The target is a SnoaL-like domain-containing protein from Flavobacteriaceae, and the sequence used here may be just one domain of it. The site combines a hydrophobic patch, where a helix meets an aromatic-rich loop, with nearby strands and loops carrying positive charges. The binder is a 125-residue nanobody, numbered sequentially rather than by an antibody scheme. Every structure and binding effect below is inferred by computation, not observed in an experiment.

Target sequence: MKSATDFVTAFNNFDWTTFRASFTDDATIFYPFWNQAGRMQGKSELKTIWLTIFPEFVDTKNTRKLKINPKDINIQLYPQTAIVTFHLGNGVERLSRRTLVMVKENENWKIAHLHASSVSENKK

Starting nanobody: QVQLVESGGGVVQPGRSLRLSCAASGSLSNILEIGWYRQAPGKQRELVASIVIFLEDYNYADSVKGRFTISRDNSKNTMYLQMNSLKPEDTAVYYCYAIKLLPRGRYSIERVQYWGQGTQVTVSS

Computed backbone of the complex, before any changes:
């Protein structure tokens, strides 16, 4: 729980050091980037892509913060692995889903895989 | 290429409401963020409200919280800024903006920001 909360807090504060440290070295990510079909592989690709999308992470003059607010958090806990799922949004127009597969490394929980997807309700 | 056109500005008395619209056209795929900035005479442009779409992150400047609401209607490719309880200090040119991610190679993305031309909001007695 705390490690997943720390990841969201680091994202909200654009804290690159904490954000990057939340991932394993070989972490993979599926994010719904409209121009990318494949997975991000490893911290090198994470750095390249994520800092392009969110330059605030390295802008020393940045004062902006996000207010990412996970809802409906569920944790499936195993001895060295956890699956954390949650939603973003209110579910009326759009529901964004997140899955974190976490592993325990040297007493610290880190994200080995992140999957993001969205479901929209039908409307006219 | 994204084109943004604002409407709904005008002159109103304090305490009244206005609704700004921002109609989007062109290539509307891969929009990361949409929002509104404003610029009063002699001041720097300031963020008023934003949506980071895939994070469902709505953010507001402290000076407008509780009074302004950003929203969107995807069927019309339009976003809105509902401005209630307007004050003289809300007087500014309001600009809508969008940030789009453009593919530039197999593993390369460009972040491009588009702006509308602005709409004047004047709050005076």
């Amino acid at each position: 729980m705390k490690s997943a909360t720390d990841f969201v807090t680091a994202f909200n504060n654009f804290d690159w050091t904490t954000f990057r440290a939340s991932f394993t070295d070989d972490a993979t990510i599926f994010y719904p980037f409209w121009n990318q079909a494949g997975r991000m592989q490893g911290k090198s690709e994470l750095k390249t892509i994520w800092l392009t999308i969110f330059p605030e992470f390295v802008d020393t003059k940045n004062t902006r913060k996000l207010k990412i607010n996970p809802k409906d958090i569920n944790i499936q806990l195993y001895p060295q692995t956890a699956i954390v799922t949650f939603h973003l949004g209110n579910g009326v127009e759009r529901l964004s889903r997140r899955t974190l597969v976490m592993v325990k490394e040297n007493e610290n929980w880190k994200i080995a895989h992140l999957h993001a997807s969205s479901v929209s309700e039908n409307k006219k | 290429q994204v084109q943004l056109v604002e409407s709904g500005g005008g002159v109103v008395q304090p305490g009244r409401s206005l609704r700004l619209s921002c109609a989007a056209s062109g290539s509307l795929s891969n929009i990361l963020e949409i929002g509104w900035y404003r610029q009063a005479p002699g001041k720097q442009r300031e963020l008023v409200a934003s949506i980071v779409i895939f994070l469902e992150d709505y953010n507001y400047a402290d000076s407008v919280k509780g009074r302004f609401t950003i929203s969107r209607d995807n069927s019309k490719n339009t976003m809105y800024l509902q401005m209630n309880s307007l004050k003289p200090e809300d007087t500014a040119v309001y600009y809508c903006y969008a940030i789009k991610l453009l593919p530039r190679g197999r593993y390369s993305i460009e972040r491009v920001q588009y702006w509308g031309q602005g709409t004047q909001v004047t709050v005076s007695s």

In the starting model, the binder's CDR2 puts Phe54 and Leu55 against target aromatics, including the target's own Phe54, while binder Glu56 and Asp57 lie beside target Arg94 and Lys67. CDR1 reaches target Trp34 and Arg64, and CDR3 rests on the helix around target Thr52 and Ile53. Each mutant is built on the incumbent, the best design so far, and compared with it. All replacements are in the binder.

The first mutant is Ile99Leu, at a CDR3 position with no steady target contact. Predicted affinity turns out about unchanged, so the starting design remains the incumbent. Leucine finds no lasting partner either. A few contacts shift elsewhere, but exchanging similar hydrophobic side chains away from the target seems to matter little.

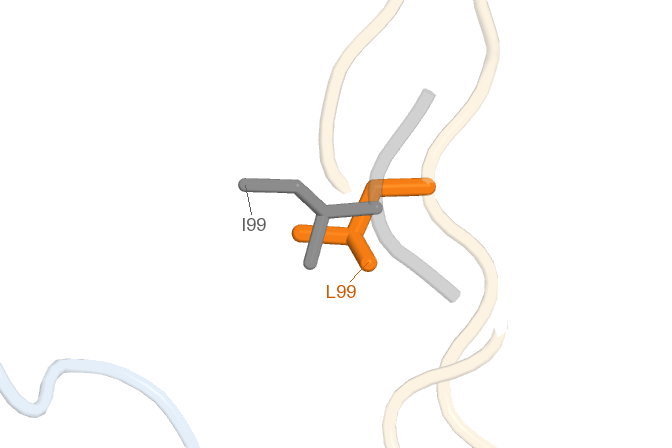
Ile99Leu, with the old side chain gray and the new one orange; target residues, blue in these close-ups, are too distant to appear here. The close-ups each come from a single predicted structure, whose polar contacts are dashed; the text goes by what most predictions agree on, which may be fewer bonds.

Asp57Met changes a CDR2 residue that packs against target Leu66 and Lys67 and hydrogen-bonds to the Lys67 backbone. Predicted binding worsens sharply, and the complex cannot be modelled with confidence. Plausibly a short, negatively charged side chain suits this lysine-bearing loop better than a long neutral one.

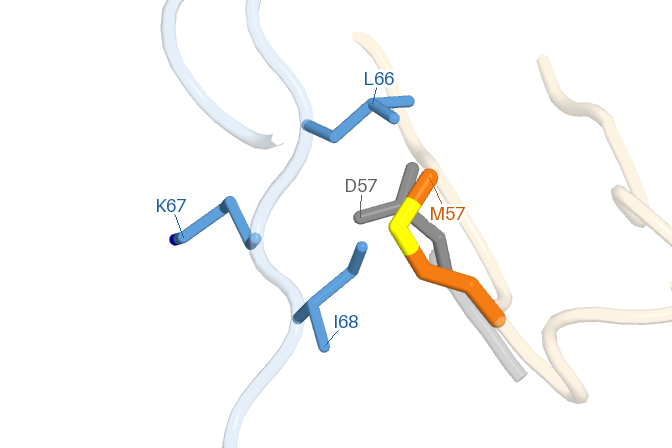
Asp57Met beside target Leu66, Lys67 and Ile68.

Glu33Asp/Ile109Leu/Arg111Lys makes three conservative replacements. In CDR1, Glu33 forms a salt bridge with target Arg64. In CDR3, Ile109 touches target Thr52, while Arg111 lies against Thr52 and Pro55 and hydrogen-bonds to the Ile53 backbone. After these changes, the binder is predicted to bind more loosely. No reliable pose emerges, so the cause is open, though preserving charge need not preserve reach or hydrogen-bond geometry.

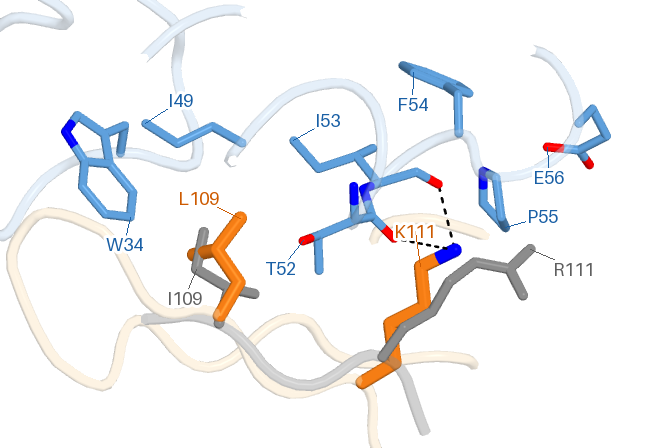
Arg111Lys and Ile109Leu near target Ile49, Thr52, Ile53 and Pro55.

Leu32Thr/Asp57Asn changes a CDR1 leucine that rests on target Ile53 and Phe54, along with the aspartate beside target Lys67. Predicted affinity goes down steeply, leaving the binder's placement uncertain. Threonine offers less hydrophobic surface and asparagine removes a charge while keeping the shape; either could be responsible.

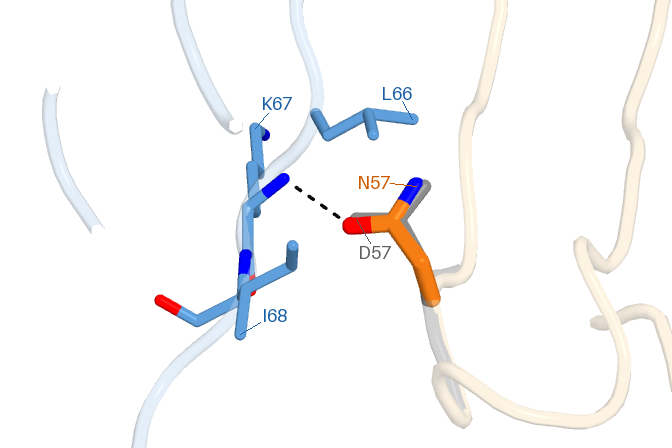
Asp57Asn with target Leu66, Lys67 and Ile68.

Asp57Tyr/Ile109Leu again replaces the residues touching target Leu66 and Lys67 on one side and Thr52 on the other. Judged against the incumbent, it confers diminished predicted binding. Tyr57 retains the packing and backbone hydrogen bond, so those do not require aspartate. However, the charge is gone, Leu109 only grazes the target, and binder Glu56 loses touch with target Leu88, any of which might contribute.

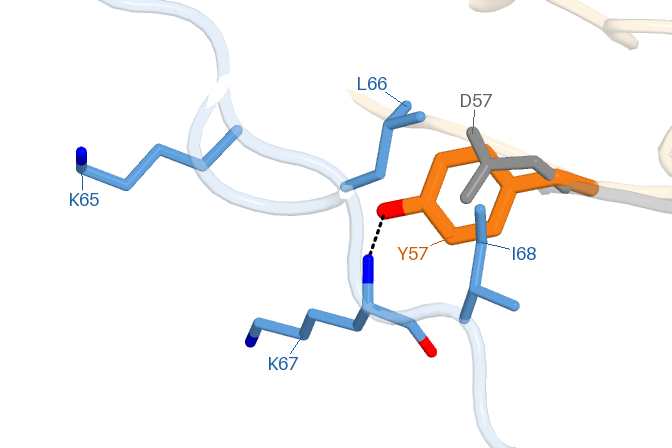
Asp57Tyr alongside target Lys65, Leu66, Lys67 and Ile68.

Val112Pro/Gln113Ala changes two CDR3 residues that have no consistent target contact. The predicted effect is that binding gets weaker. Neither new residue engages the target, and binder Tyr107 even gains a hydrogen bond to target Glu45, so the contacts don't explain the loss. Proline might distort the base of the loop.

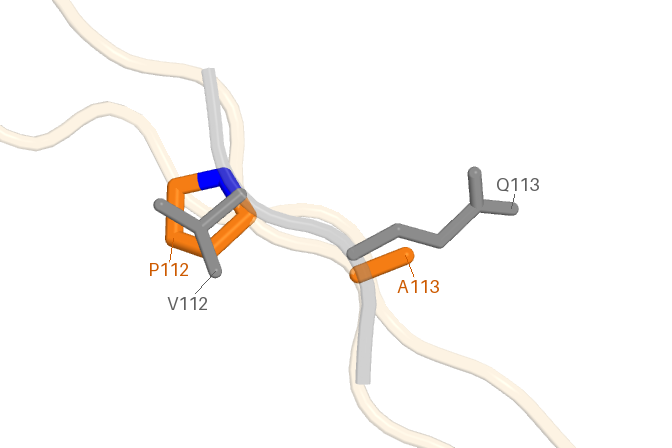
Val112Pro and Gln113Ala, with no target residue near enough to draw.

In Glu56Ser/Arg111Ile, the CDR2 glutamate being replaced packs against target Leu88, Gly89 and Arg94 and forms a salt bridge with that arginine. Arg111 is the residue hydrogen-bonded to the target Ile53 backbone. Computed affinity turns out far lower, with no dependable model of the complex. Serine cannot make the salt bridge and isoleucine has no side-chain donor, so two polar anchors are probably lost together.

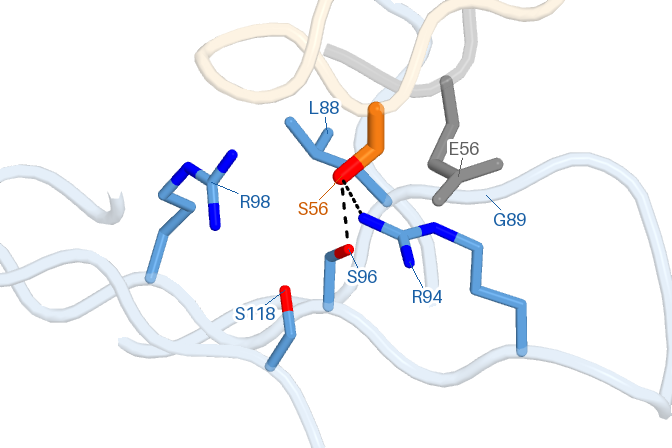
Glu56Ser near target Leu88, Gly89, Arg94 and Ser96.

Leu55Arg/Leu101Ile/Ile109Gln involves three hydrophobic contacts: Leu55 with target Phe11, Phe54 and Ile68, Leu101 in CDR3 with target Phe33 and Ile53, and Ile109 with target Thr52. Predicted binding worsens greatly, and the pose is unresolved. Placing arginine in a nonpolar pocket is the obvious suspect, although this combination cannot establish that.

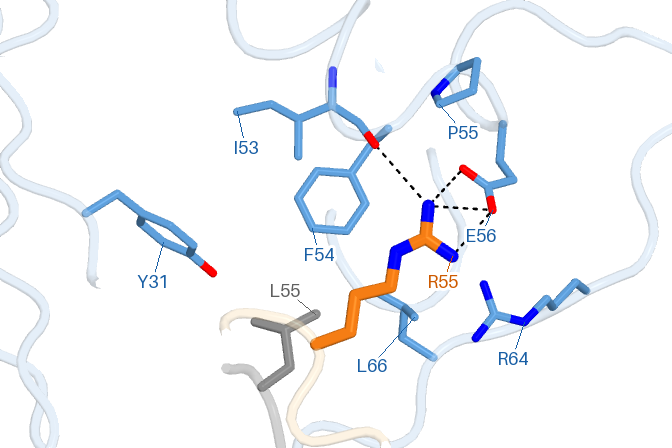
Leu55Arg among target Tyr31, Ile53, Phe54, Arg64 and Leu66.

Ile109His changes only the CDR3 residue that leans on target Thr52. After this replacement, the binder is predicted to bind tighter, and the mutant becomes the incumbent. His109 packs against target Met40 and Ile49 instead, while binder Tyr107 gains contact with Met40 and binder Phe54 with target Ile53. The flat, partly polar ring may fit this edge of the hydrophobic patch better than a branched aliphatic side chain.

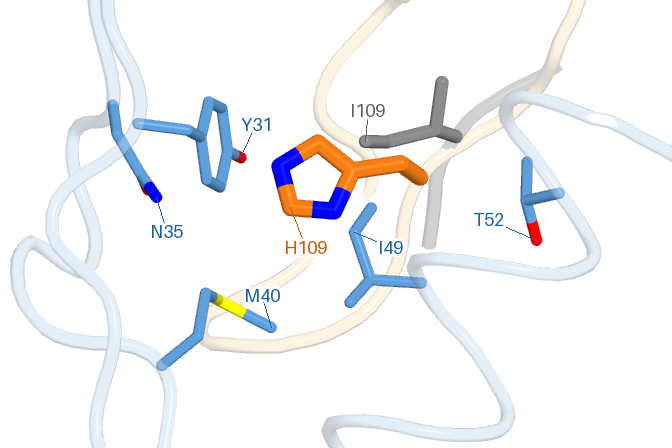
Ile109His with target Tyr31, Asn35, Met40, Ile49 and Thr52.

Leu102Pro/Arg104Lys/His109Ile replaces two CDR3 residues without stable target contacts and reverses the histidine now resting on target Met40 and Ile49. Predicted affinity goes down. The pose shifts: Pro102 and Lys104 both reach target Trp34, and Lys104 forms a salt bridge with target Glu45. But Ile109 has no steady partner and binder Asn30 lets go of Trp34, so the new contacts apparently fail to pay for those surrendered.

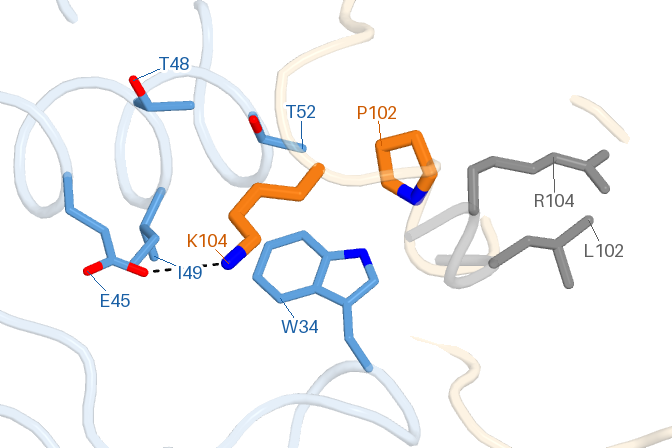
Arg104Lys and Leu102Pro near target Trp34, Glu45 and Thr52, with the old binder laid onto the new pose.

Next is Asn30Ser/Asp57Gly/Tyr58Arg. In the incumbent, CDR1 Asn30 lies against target Phe33 and Trp34 and hydrogen-bonds to the Trp34 backbone, Asp57 holds target Leu66 and Lys67, and Tyr58 just brushes Lys67. Against the incumbent, this set confers greatly diminished predicted binding, without a trustworthy pose. Removing an acid and adding a base beside a target lysine may be unfavorable, and serine may fall short of Trp34.

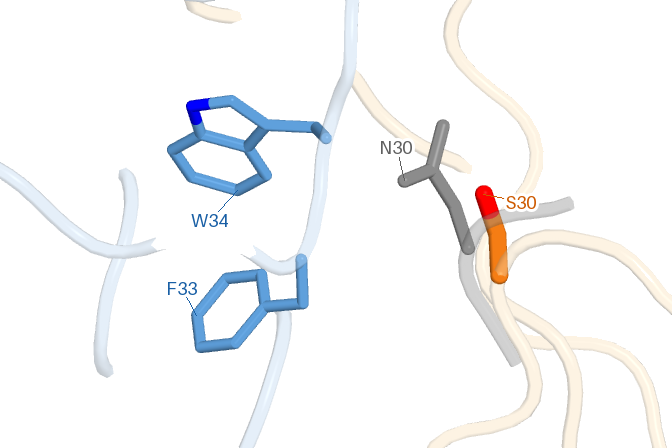
Asn30Ser next to target Phe33 and Trp34.

Leu55Phe/Arg106Ser/Tyr107Lys alters the leucine nestled among target Phe11, Phe54 and Ile68, plus two CDR3 residues: Arg106, which has no steady partner, and Tyr107, which covers target Met40 and Glu45. The predicted effect is weaker binding. Phe55 keeps the pocket contacts and adds target Leu66 and Leu88, while Lys107 pairs with Glu45 but leaves Met40. Binder Phe54 also loses target Ile53. Crowding or lost hydrophobic cover could be responsible, but the contacts alone don't settle it.

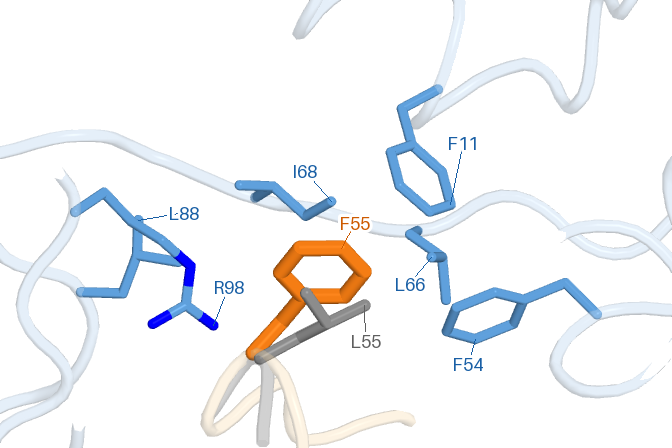
Leu55Phe amid target Phe11, Phe54, Leu66, Ile68 and Leu88.

Leu55Arg now appears on its own, at the position enclosed by target Phe11, Phe54 and Ile68. Predicted affinity turns out much lower, and no convincing complex forms in the model. This replacement is therefore sufficient for a large predicted loss, most likely because burying a charge among nonpolar side chains is costly.

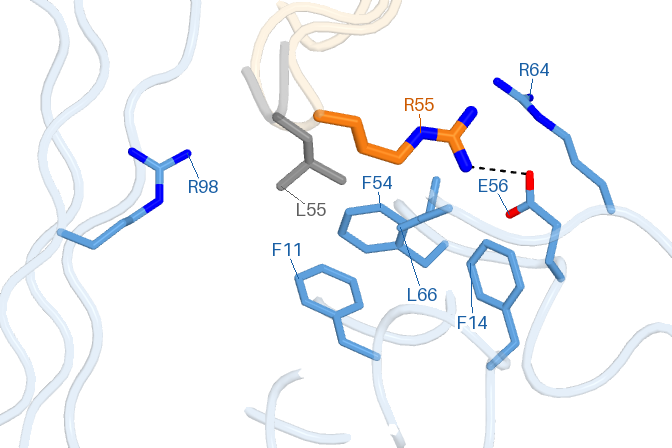
Leu55Arg near target Phe11, Phe14, Phe54, Leu66 and Arg98.

In Leu32Val/Asn59Trp/His109Asn, the outgoing Leu32 touches target Phe33 and Ile53, CDR2 Asn59 hydrogen-bonds to the target Lys65 backbone, and His109 sits on target Met40 and Ile49. Modelled binding worsens substantially. Val32 retains only Phe33, Trp59 trades the hydrogen bond for packing on target Arg64, and Asn109 merely skims target Trp34 and Thr52. Binder Arg111 also loses its hydrogen bond to the target Ile53 backbone, so the damage is probably shared.

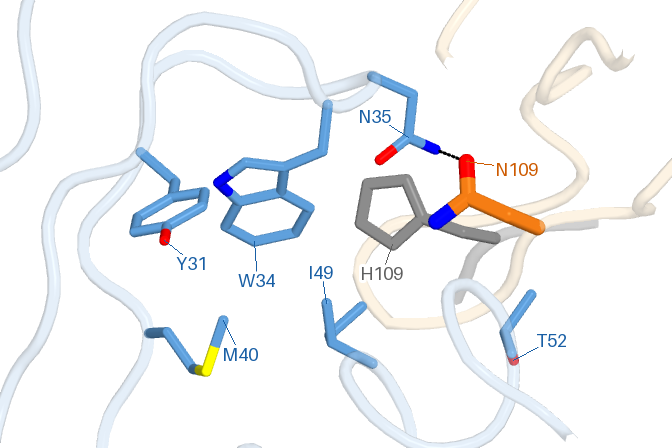
His109Asn near target Trp34, Met40, Ile49 and Thr52.

Arg111Lys, taken alone, changes the residue that spans target Thr52 and Pro55 and hydrogen-bonds to the Ile53 backbone. After this replacement, the binder is expected to bind far more loosely. Lysine keeps the hydrogen bond but packs on Ile53 rather than its neighbors, and in CDR1, Asn30 loses target Trp34 and Leu32 loses Ile53. Arginine's broad, flat end group may help seat the whole binder in a way that charge alone cannot.

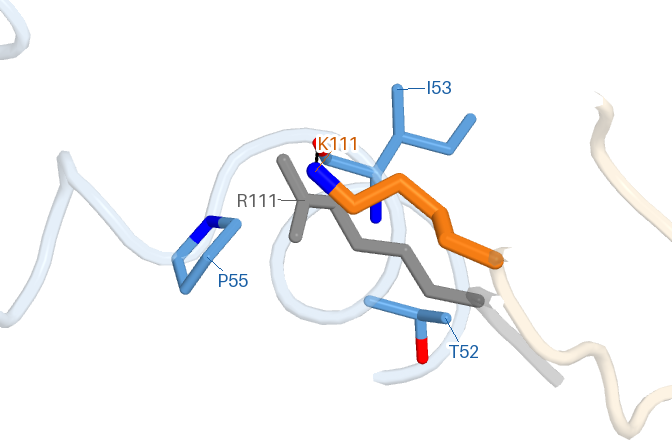
Arg111Lys against target Thr52, Ile53 and Pro55.

Asp57Gly/Leu101Val shortens the residue beside target Leu66 and Lys67 and the one resting on target Phe33 and Ile53. Predicted affinity drops heavily, and the binder has no well-defined placement. Glycine removes the charge and may loosen CDR2, while valine may not reach the hydrophobic patch; their effects cannot be separated.

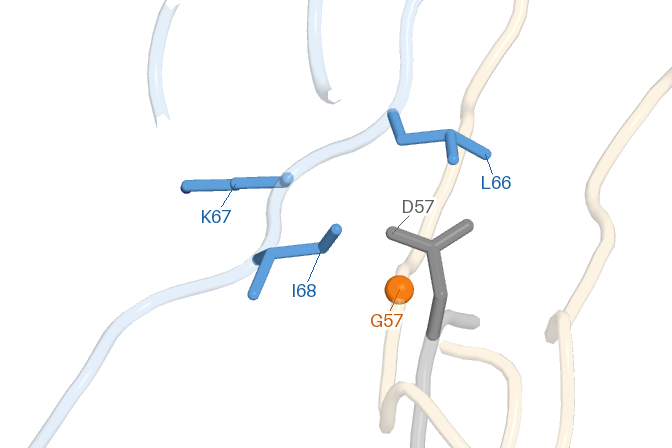
Asp57Gly by target Leu66, Lys67 and Ile68.

Leu32Phe/Arg106Phe/Tyr107Pro replaces the leucine on target Phe33 and Ile53, the unpartnered CDR3 arginine, and the tyrosine on target Met40 and Glu45. Judged against the incumbent, it confers improved predicted binding and takes its place. Phe106 spreads across target Trp34, Gln36, Gly38, Arg39, Met40 and Ile49. Pro107 sits against target Glu45 and Ile49, and Phe32 keeps Ile53. The added aromatic packing is an attractive explanation, perhaps helped by proline stiffening the loop, but no mutant isolates any of the three.

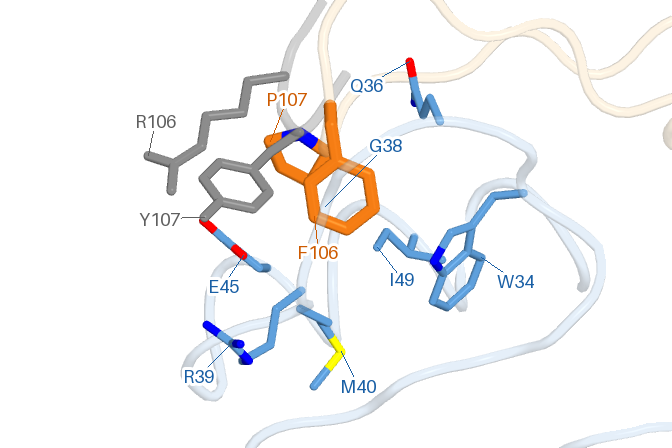
Arg106Phe and Tyr107Pro with target Trp34, Arg39, Met40, Glu45 and Ile49.

Ser29Asp/Ser50Gln changes two serines that make only glancing contact, one in CDR1 with target Asn35 and one in CDR2 with target Arg64. The computed effect is that binding gets stronger, making this the new incumbent. The longer Gln50 hydrogen-bonds to Arg64, whereas Asp29 has no steady contact. That suggests glutamine is the contributor, though a longer-range electrostatic effect of the aspartate cannot be excluded.

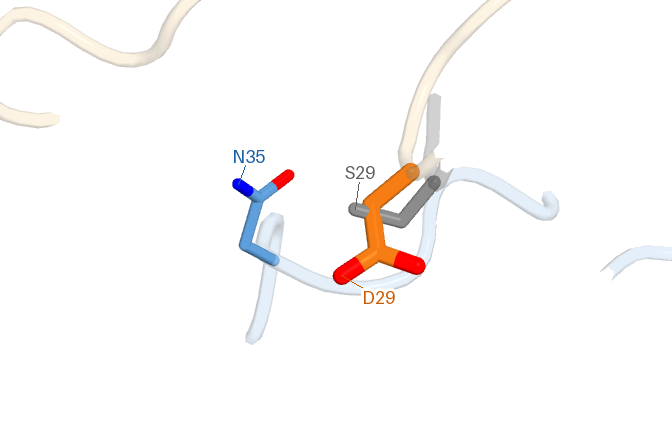
Ser29Asp near target Asn35.

The best design overall carries Ser29Asp/Leu32Phe/Ser50Gln/Arg106Phe/Tyr107Pro/Ile109His. It is predicted to bind far better than the starting nanobody, although its modelled interface is only moderately confident.

Final sequence: QVQLVESGGGVVQPGRSLRLSCAASGSLDNIFEIGWYRQAPGKQRELVAQIVIFLEDYNYADSVKGRFTISRDNSKNTMYLQMNSLKPEDTAVYYCYAIKLLPRGFPSHERVQYWGQGTQVTVSS

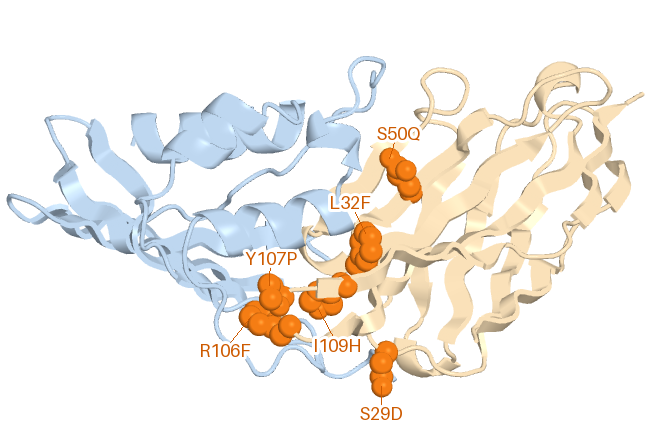
The whole final complex, with the target pale blue, the binder pale orange and side chains that differ from the start as orange spheres.

For this target, the predictions favor a hydrophobic center with well-matched polar residues around it. Binder Phe32, Val52, Phe54, Leu55 and Leu101 cover the surface formed by target Phe11, Tyr31, Phe33, Ile53, Phe54 and Ile68. Binder Phe54 also makes a backbone hydrogen bond to target Arg98, but neither it nor Val52 is varied here. In CDR3, the favored arrangement is an aromatic at 106, proline at 107 and histidine at 109, covering the region around target Met40 and Ile49. Of those three, only histidine is supported by a single replacement.

Around the rim, the models favor acids and hydrogen-bond acceptors facing the target's basic residues: binder Glu33 and Gln50 at Arg64, Glu56 at Arg94, and Asp57 at Lys67. Binder position 111 is best left as arginine, lying across target Thr52 and Pro55.

The predictions argue most directly against arginine at binder position 55, lysine at 111 and methionine at 57, and every mutant that gives up Asp57 fares worse. Combinations that shrink the side chains at 32 or 101 also do poorly. Extra contacts, even a new salt bridge, do not guarantee better predicted binding when established packing is lost along the way.